The target is a putative hotdog family 3-hydroxylacyl-ACP dehydratase from Thiohalophilus.

Target sequence: MSLIEQNEIRQRIPHAGDMCLIETVREWSQDAITCISSTHVDAKNPLRHKNQLPMSALIEYGAQAMAIHGSLVNEQQGEPQGGYLAGLKGVRLAEGDLSGIHDKLVIFANKIYSDGKNMIYDFSVSAGETELASGRATVFGGIVTGDQP

Starting antibody Fv, numbered sequentially along each chain: VH: DVQLQESGPSLVKPSQTLSLTCSVTGDSISRNPWSWIRKFPGNRLEYMGFVHPLGFTQYNPSLKSRISITRDTSKNQYYLDLNSVTTEDTATYYCANYLGTYWGQGTLVTVSA VL: DIVLTQSPATLSVTPGNSVSLSCRASQSIEFLLHWYQQKSHESPRLLIKYGSKLESGIPSRFSGSGSGTDFTLSINSVETEDFGMYFCQQILERISTFGGGTKLEIK

Here is the predicted structure of the unmutated complex.
């Protein structure tokens, strides 16, 4: 599946302006997505605090990759979309912050579970083949118009 | 359809390096994590390790000083090297995607003098 | 180090009867368990994902249940093609572990 540029990414997720952290979808499948970004070097990155970008910001990069993946898969299947990150487990972050990391971020998310409404992903963010962040995320799918408890 | 096929020697002498290739068709190896798994005589399965789409690897701690998994994305292949083998490394070796939905047919490697 | 203990080691059954195979984890793995079938001279075949989700193309006579530490694979009305080895795998950890297997054989 083909390269997707930021213009399309902005249409697929609710994040606007500088909060759209993902620049490119390199490839994706029904179960996985790989994204690329250099926005961690951008002084306008909205996750910066005191001119520093913490490693924990990479969790948001992971979340956006998962959101893009959900949009792509749901569109291919003709289903309603939407979703939000409901939980995180097993998060690991490299020490330090993103200062001095100039390589592009590569973000991978792999859907390991889906029941149509709930998904679980493993995600990983690397620079220069060094893993900087990883974790397991629970994503609640979409605004479900036909669902009720 | 995704297909995986192992190739390499069927006989390796003790103390040598066991080297196997997994050839993948129907998917790019850059898209998913890819694994090596082996089955010993007596039907015990051992997960050996994987190579991640981001280029890093992770190995079973019991093997980490001896194992190397590498890949060549231009050939759509990934590889297993297991150093310093003993007869206890005699097994059928499988390549598989990380999720376990696709497996190669397996190759028996016998470690014997 | 998550250990999976499968029982029984061997199960003899007449075709048409139903069976249950057990997999017990040494600690909670939530629902993160796969079941595989492996017939002689074949590769493992994924049957059940995530404790209970039937893999595409697998007959509906197979089902999985359980969570936490206790998991069951059930086969309703065993067919002659079902004989072989059955393995569980925990996927809580990146480097997973497998159970020791159950051999399902004709009585």
């Amino acid at each position: 599946m083909s390269l997707i540029e930021q213009n399309e990414i902005r249409q697929r997720i609710p994040h606007a302006g500088d909060m759209c952290l993902i620049e490119t979808v390199r490839e994706w499948s029904q179960d996985a997505i790989t994204c690329i970004s250099s926005t961690h070097v951008d002084a306008k990155n909205p996750l910066r605090h005191k001119n520093q970008l913490p490693m924990s910001a990479l969790i948001e990069y992971g979340a956006q990759a998962m959101a893009i993946h959900g949009s792509l898969v749901n569109e291919q299947q003709g289903e309603p979309q939407g979703g939000y990150l409901a939980g995180l487990k097993g998060v690991r972050l490299a020490e330090g912050d993103l200062s001095g990391i100039h390589d592009k971020l590569v973000i991978f998310a792999n859907k390991i579970y889906s029941d149509g409404k709930n998904m679980i992903y493993d995600f990983s963010v690397s620079a220069g083949e060094t893993e900087l962040a990883s974790g397991r995320a629970t994503v609640f799918g979409g605004i479900v118009t036909g669902d009720q408890p | 359809d995704v297909q995986l096929q192992e190739s390499g020697p069927s006989l390796v002498k003790p103390s040598q390096t066991l080297s196997l290739t997994c050839s993948v068709t129907g998917d790019s190896i850059s898209r998913n994590p890819w694994s090596w798994i082996r089955k010993f005589p007596g039907n015990r399965l051992e997960y050996m390790g994987f190579v991640h789409p981001l280029g890093f690897t992770q190995y079973n701690p019991s093997l980490k000083s001896r194992i190397s998994i590498t890949r060549d994305t231009s050939k759509n292949q990934y590889y297993l090297d297991l150093n310093s083998v003993t007869t206890e490394d005699t097994a059928t070796y499988y390549c598989a995607n990380y999720l376990g939905t696709y497996w190669g047919q397996g190759t028996l490697v016998t470690v014997s003098a | 180090d998550i250990v999976l203990t499968q029982s029984p080691a061997t199960l003899s059954v007449t075709p048409g009867n139903s069976v249950s195979l057990s997999c017990r984890a040494s600690q909670s793995i939530e629902f993160l368990l796969h079941w595989y079938q492996q017939k002689s001279h074949e590769s493992p075949r994924l049957l059940i994902k995530y404790g209970s989700k039937l893999e595409s193309g697998i007959p509906s006579r197979f089902s999985g249940s359980g969570s936490g530490t206790d998991f069951t694979l059930s086969i309703n009305s065993v067919e002659t093609e079902d004989f072989g080895m059955y393995f569980c795998q925990q996927i809580l950890e990146r480097i997973s572990t497998f159970g020791g297997g159950t051999k399902l054989e004709i009585k």

All structures and outcomes here are computed predictions, with no experimental check.

## Design 1: VH R31G, VL E30D

VH R31G with VL E30D is a probable impairment to binding. One mutation removes a charged side chain from CDR-H1, and the other shortens an acid in CDR-L1. Neither this design nor the starting Fv docks convincingly, so contacts cannot explain the drop. The start remains the baseline.

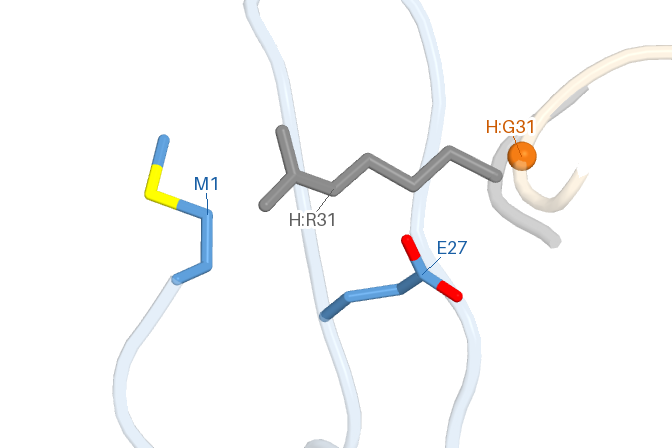
VH R31G near target M1 and E27, with the old side chain gray, the new one orange and target residues blue. Here and below, any dashes link polar atoms that lie close in one sampled model; some don't hold up in repeat predictions, and the text doesn't count them.

## Design 2: VH T57S/Q58R

VH T57S/Q58R is predicted to make the binder stickier toward the target. The Fv now has a credible pose, in which R58 of CDR-H2 forms a salt bridge with target E131, while S57 makes no lasting contact. The charge pair is a plausible cause, though neither mutation is tested alone. Both enter the baseline.

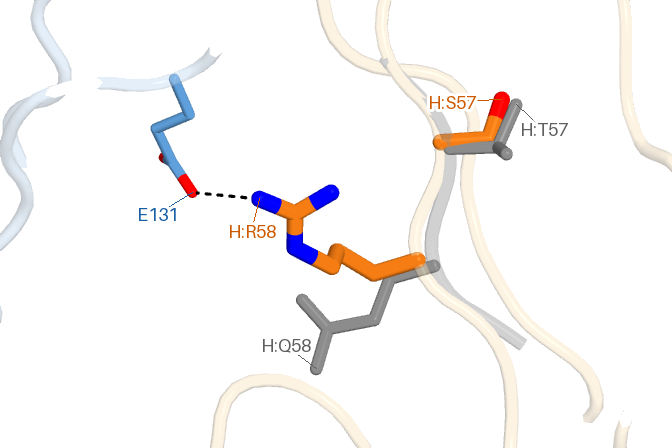
VH T57S/Q58R with target E131.

## Design 3: VH H52N

The computed verdict on VH H52N is strongly beneficial. Both residues lie against target F108, but the surroundings shift. VH P33 gains target N110 and VH F56 gains S126 and E129, while VH L54 leaves S126 and VL R94 loses a salt bridge with E131. The smaller asparagine may let the VH loops settle better on the target's strands. N52 is kept.

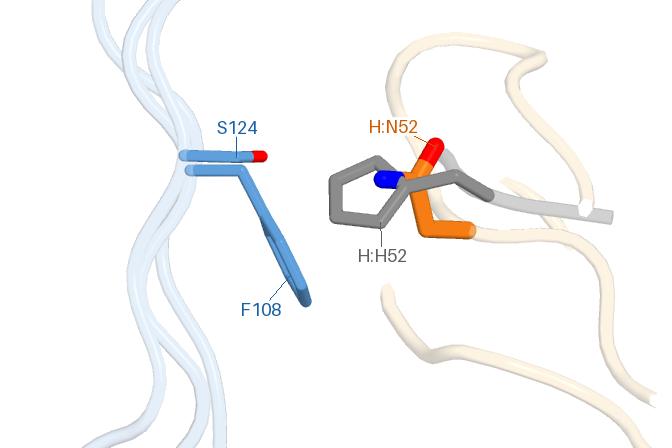
VH H52N beside target F108 and S124.

## Design 4: VH L99G, VL L32N

In predicted binding, VH L99G with VL L32N is a long step backward. L99 in CDR-H3 rests on target D31 and I112, and VL L32 grazes target I120 and R136. Neither replacement holds a contact. Losing the L99 packing looks the likelier cost, but the two are not separated. The baseline stands.

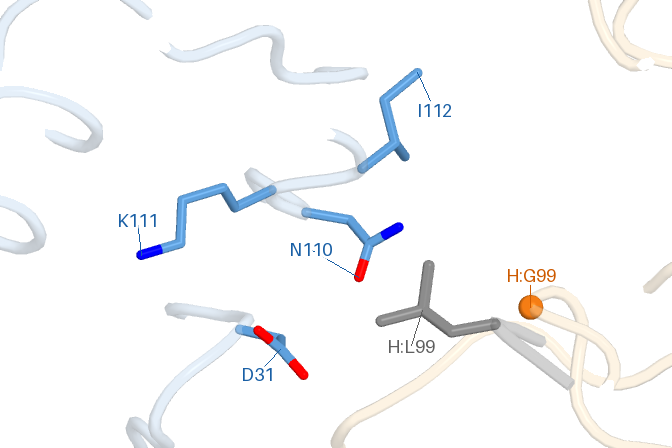
VH L99G near target D31, N110, K111 and I112.

## Design 5: VH R31I, VL R94Q

With VH R31I and VL R94Q, the modelled complex seems more tightly bound. I31 still leans on target E27 but gives up the arginine's salt bridge. In CDR-L3, Q94 replaces a salt bridge to target D122 with a hydrogen bond, keeps the packing there, and drops bonds to the backbone of target F123 and G135.

The contacts do not readily explain this gain. One possibility is that the arginines cost more to strip of water than their bridges repay. Both mutations carry forward.

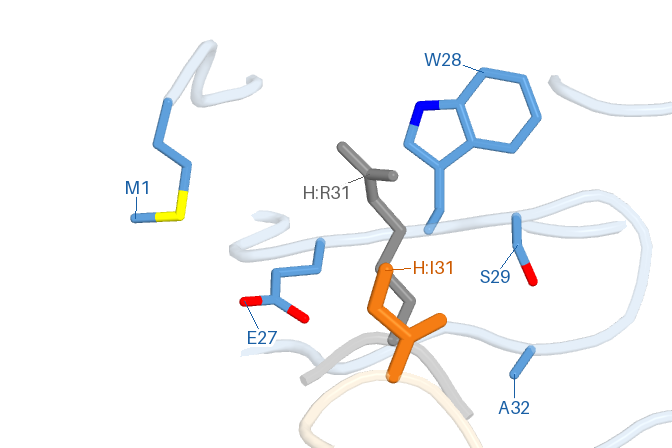
VH R31I near target M1, E27, W28, S29 and A32.

## Design 6: VH I29V/N32H

Think of VH I29V/N32H as a predicted upgrade to binding. N32 only brushes target S29 and A32, whereas the longer histidine hydrogen-bonds to S29. VH position 29 has no regular target contact either way. The new bond may account for the gain, though V29 could help by shaping CDR-H1. Both join the baseline.

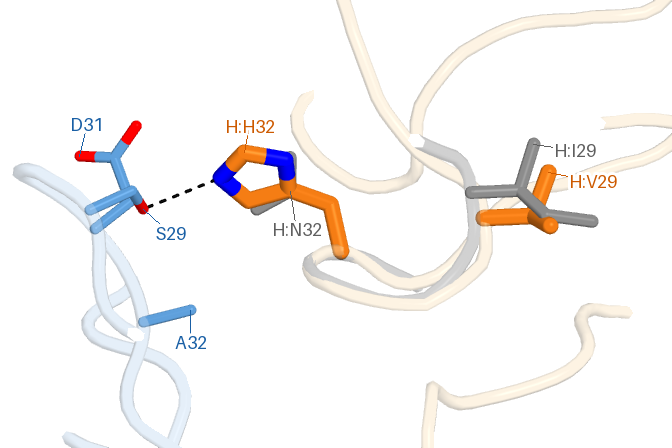
VH I29V/N32H near target S29, D31 and A32.

## Design 7: VH R58K/Y98I

VH R58K/Y98I is a probable wash for binding. K58 loses the bridge to target E131 and just grazes S134, but it also escapes the like charge of target R92. I98 cannot make the tyrosine's hydrogen bond to target D122. Elsewhere, VH N52 gains a bond to target S124 and VH L99 slips off I112. Gains and losses may cancel, and the baseline is unchanged.

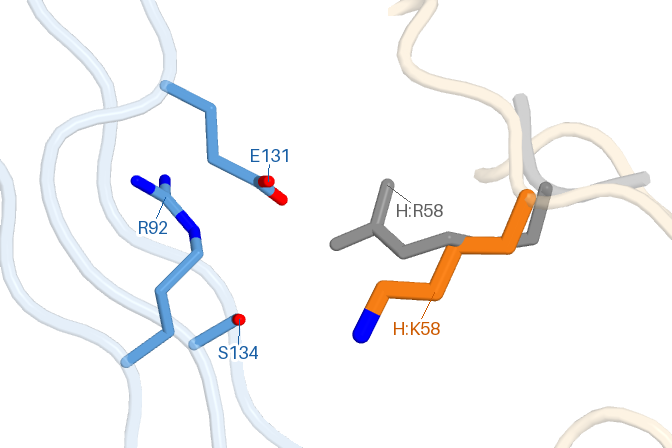
VH R58K near target R92, E131 and S134.

## Design 8: VH P53F/R58L

VH P53F/R58L is expected to leave the binder far less sticky. F53 keeps the proline's contact with target F108 and adds T34, while L58 loses the E131 bridge and only skims target R92. VH I31 gains target A32, and VL Q94 bonds to R92.

However, VH S30, H32 and L99 lose target E27, S29 and D31, respectively. Design 7 tolerates losing the bridge, so I suspect the bulky ring displaces neighboring loops, though this is not isolated. Neither mutation is kept.

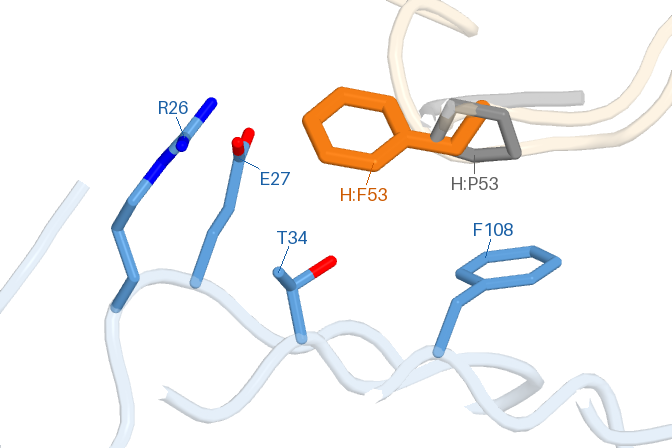
VH P53F near target R26, E27, T34 and F108.

## Design 9: VL Y50V

For VL Y50V, the predicted effect on binding is inconsequential. The CDR-L2 tyrosine lies against target I112 and Y113 and hydrogen-bonds to the I112 backbone. Valine retains only Y113, while VL F31 picks up target I120. A small hydrophobic residue apparently suffices, perhaps helped by that new packing. The baseline keeps Y50.

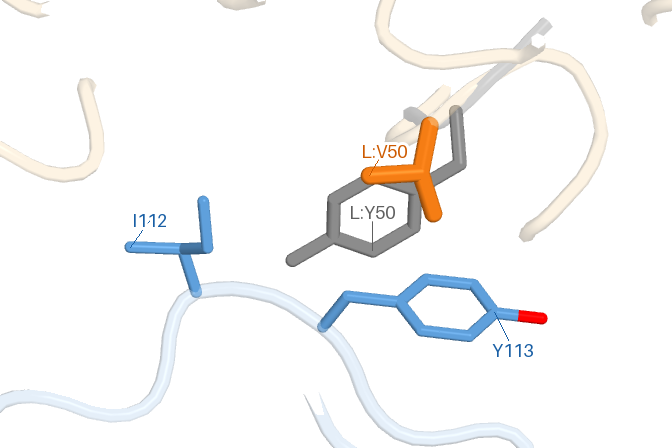
VL Y50V beside target I112 and Y113.

## Design 10: VH L54F

In computed binding, VH L54F is a step back from the baseline. Leucine sits on target V106, F108 and S124. Phenylalanine keeps the first two but trades S124 for T34, and VH S30 loses its bond to target E27. The rigid ring may fit this surface less well, so L54 stays.

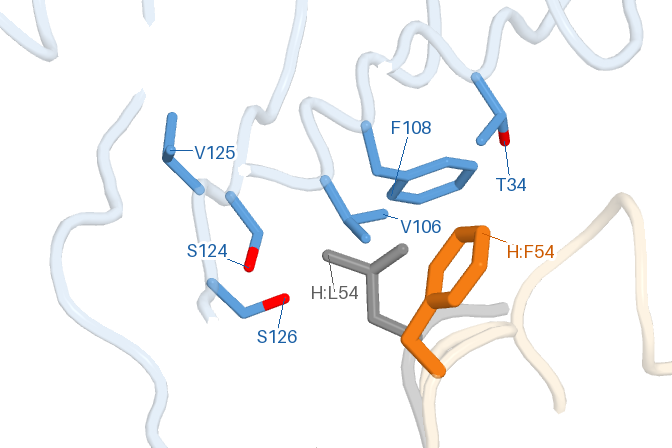
VH L54F among target T34, V106, F108, S124, V125 and S126.

## Design 11: VH Y98S, VL F31W

With VH Y98S and VL F31W, the predicted complex seems about as tightly bound. S98 loses the bond to target D122, and W31 covers target Y113 as phenylalanine does. VL E30 loses its salt bridge to target K89, while VH N52 again bonds to S124. Together with design 7, this suggests that the Y98 bond is replaceable. The baseline holds.

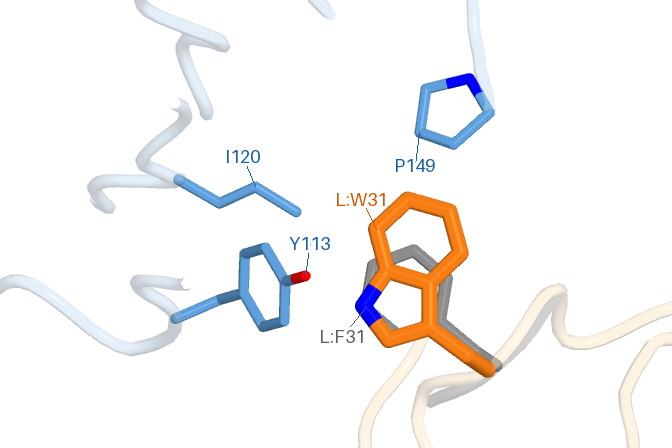
VL F31W near target Y113, I120 and P149.

## Design 12: VH P53E/L54I

VH P53E/L54I amounts to a major predicted downgrade to binding. The original pair covers target V106, F108 and S124, but the mutant has no reliable pose. A charge beside F108, lost proline rigidity or isoleucine's branching could each be responsible. Both mutations are dropped.

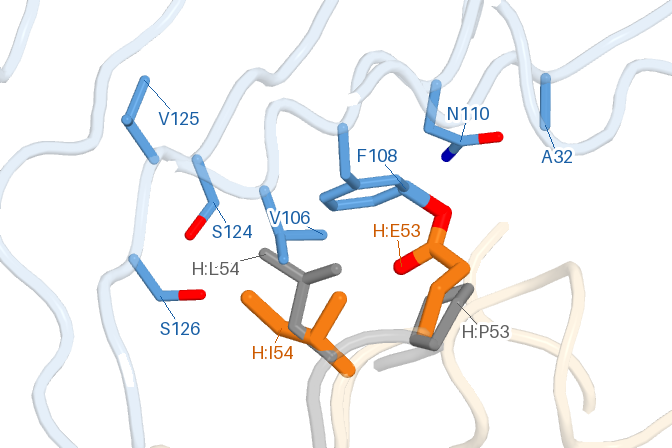
VH P53E/L54I near target A32, V106, F108, N110 and S124 to S126.

## Design 13: VH N52V/R58K

VH N52V/R58K probably impairs binding. V52 still touches target F108, and K58 exchanges the E131 bridge for a hydrogen bond to target S134. Because R58K also appears in the neutral design 7, suspicion falls on valine, which lacks asparagine's polar amide. The baseline is retained.

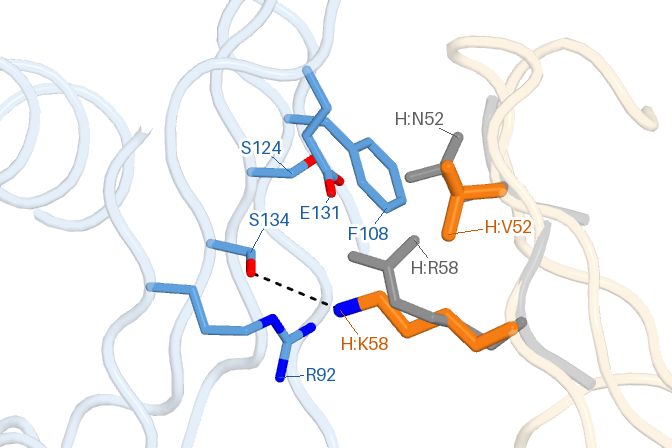
VH N52V/R58K near target R92, F108, S124, E131 and S134.

## Design 14: VH P33H, VL L92W

VH P33H with VL L92W renders the binder much less sticky in the prediction. P33 nestles against target F108 and N110, whereas histidine only grazes those two and D122. W92 keeps its backbone bond to target R136 and adds packing and a backbone bond with K89. VH N52 also gains a bond to target E131.

As in design 8, though, VH S30, H32 and L99 lose target E27, S29 and D31. Either larger residue could be shifting the Fv, and neither is kept.

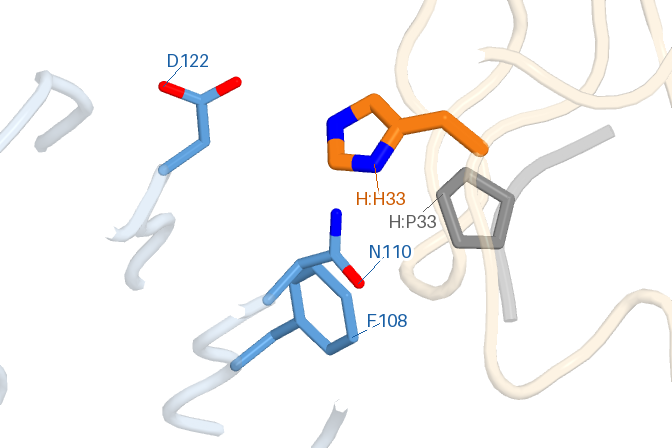
VH P33H near target F108, N110 and D122.

## Design 15: VH L54R

The modelled verdict on VH L54R is no real change in binding. Arginine stays on target V106 and gives up F108 and S124, but hydrogen-bonds to S126 and the G128 backbone. VH S30 loses target E27, as it does with L54F. The flexible arginine may compensate through polar contacts that phenylalanine cannot make. The baseline keeps L54.

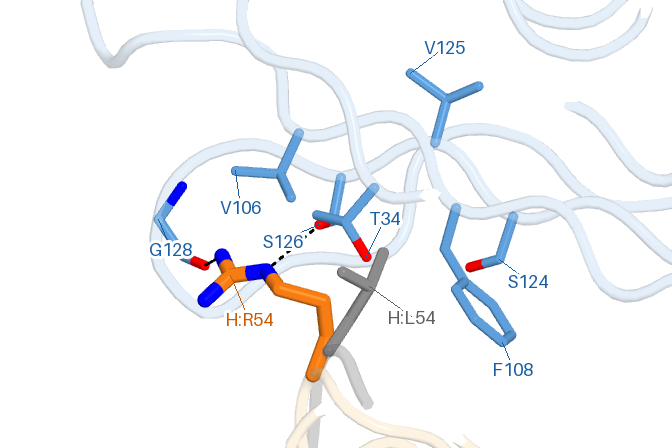
VH L54R among target T34, V106, F108, S124 to S126 and G128.

## What the predictions favor

The best is design 6, carrying VH I29V/R31I/N32H/H52N/T57S/Q58R and VL R94Q. It has a confident modelled interface and is predicted to bind far better than the start.

Final sequence: VH: DVQLQESGPSLVKPSQTLSLTCSVTGDSVSIHPWSWIRKFPGNRLEYMGFVNPLGFSRYNPSLKSRISITRDTSKNQYYLDLNSVTTEDTATYYCANYLGTYWGQGTLVTVSA VL: DIVLTQSPATLSVTPGNSVSLSCRASQSIEFLLHWYQQKSHESPRLLIKYGSKLESGIPSRFSGSGSGTDFTLSINSVETEDFGMYFCQQILEQISTFGGGTKLEIK

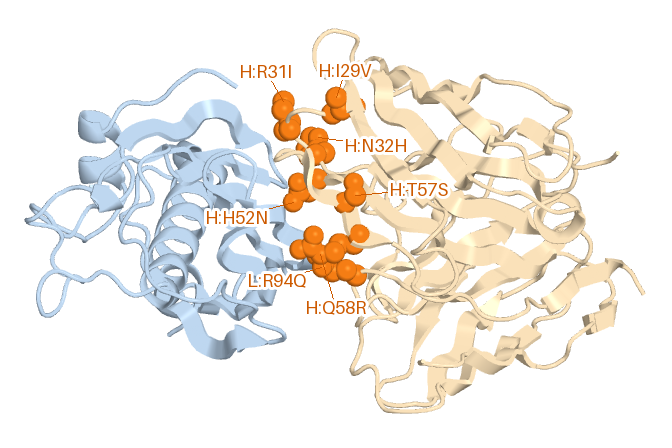
The final complex, with the target pale blue, the binder pale orange and side chains that differ from the start as orange spheres.

The predictions favor compact residues around target F108: prolines at VH 33 and 53, and a small polar asparagine at VH 52, the clearest single gain. Beside them, VH 54 accepts leucine or arginine, and VH F56 covers target S126 and E129 to E131.

Around that core, the favored design has hydrogen-bonding side chains at VH 30 and 32 for target E27 and S29, and a hydrophobic VH L99 on target D31 and I112. VL 31 and 50 supply aromatic or hydrophobic cover for target Y113, while the backbone of VL 91 and 92 bonds to target R136.

Salt bridges appear less decisive. VH R58 pairs with target E131 but can be lost in a neutral design, and the uncharged pair VH I31 and VL Q94 is preferred to two arginines.

The predictions argue against phenylalanine at VH 54 and, from paired mutations only, against replacing either proline, putting valine at VH 52 or trimming VH L99 to glycine. Added contacts do not pay off in designs that also pull CDR-H1 and CDR-H3 away from target E27, S29 and D31.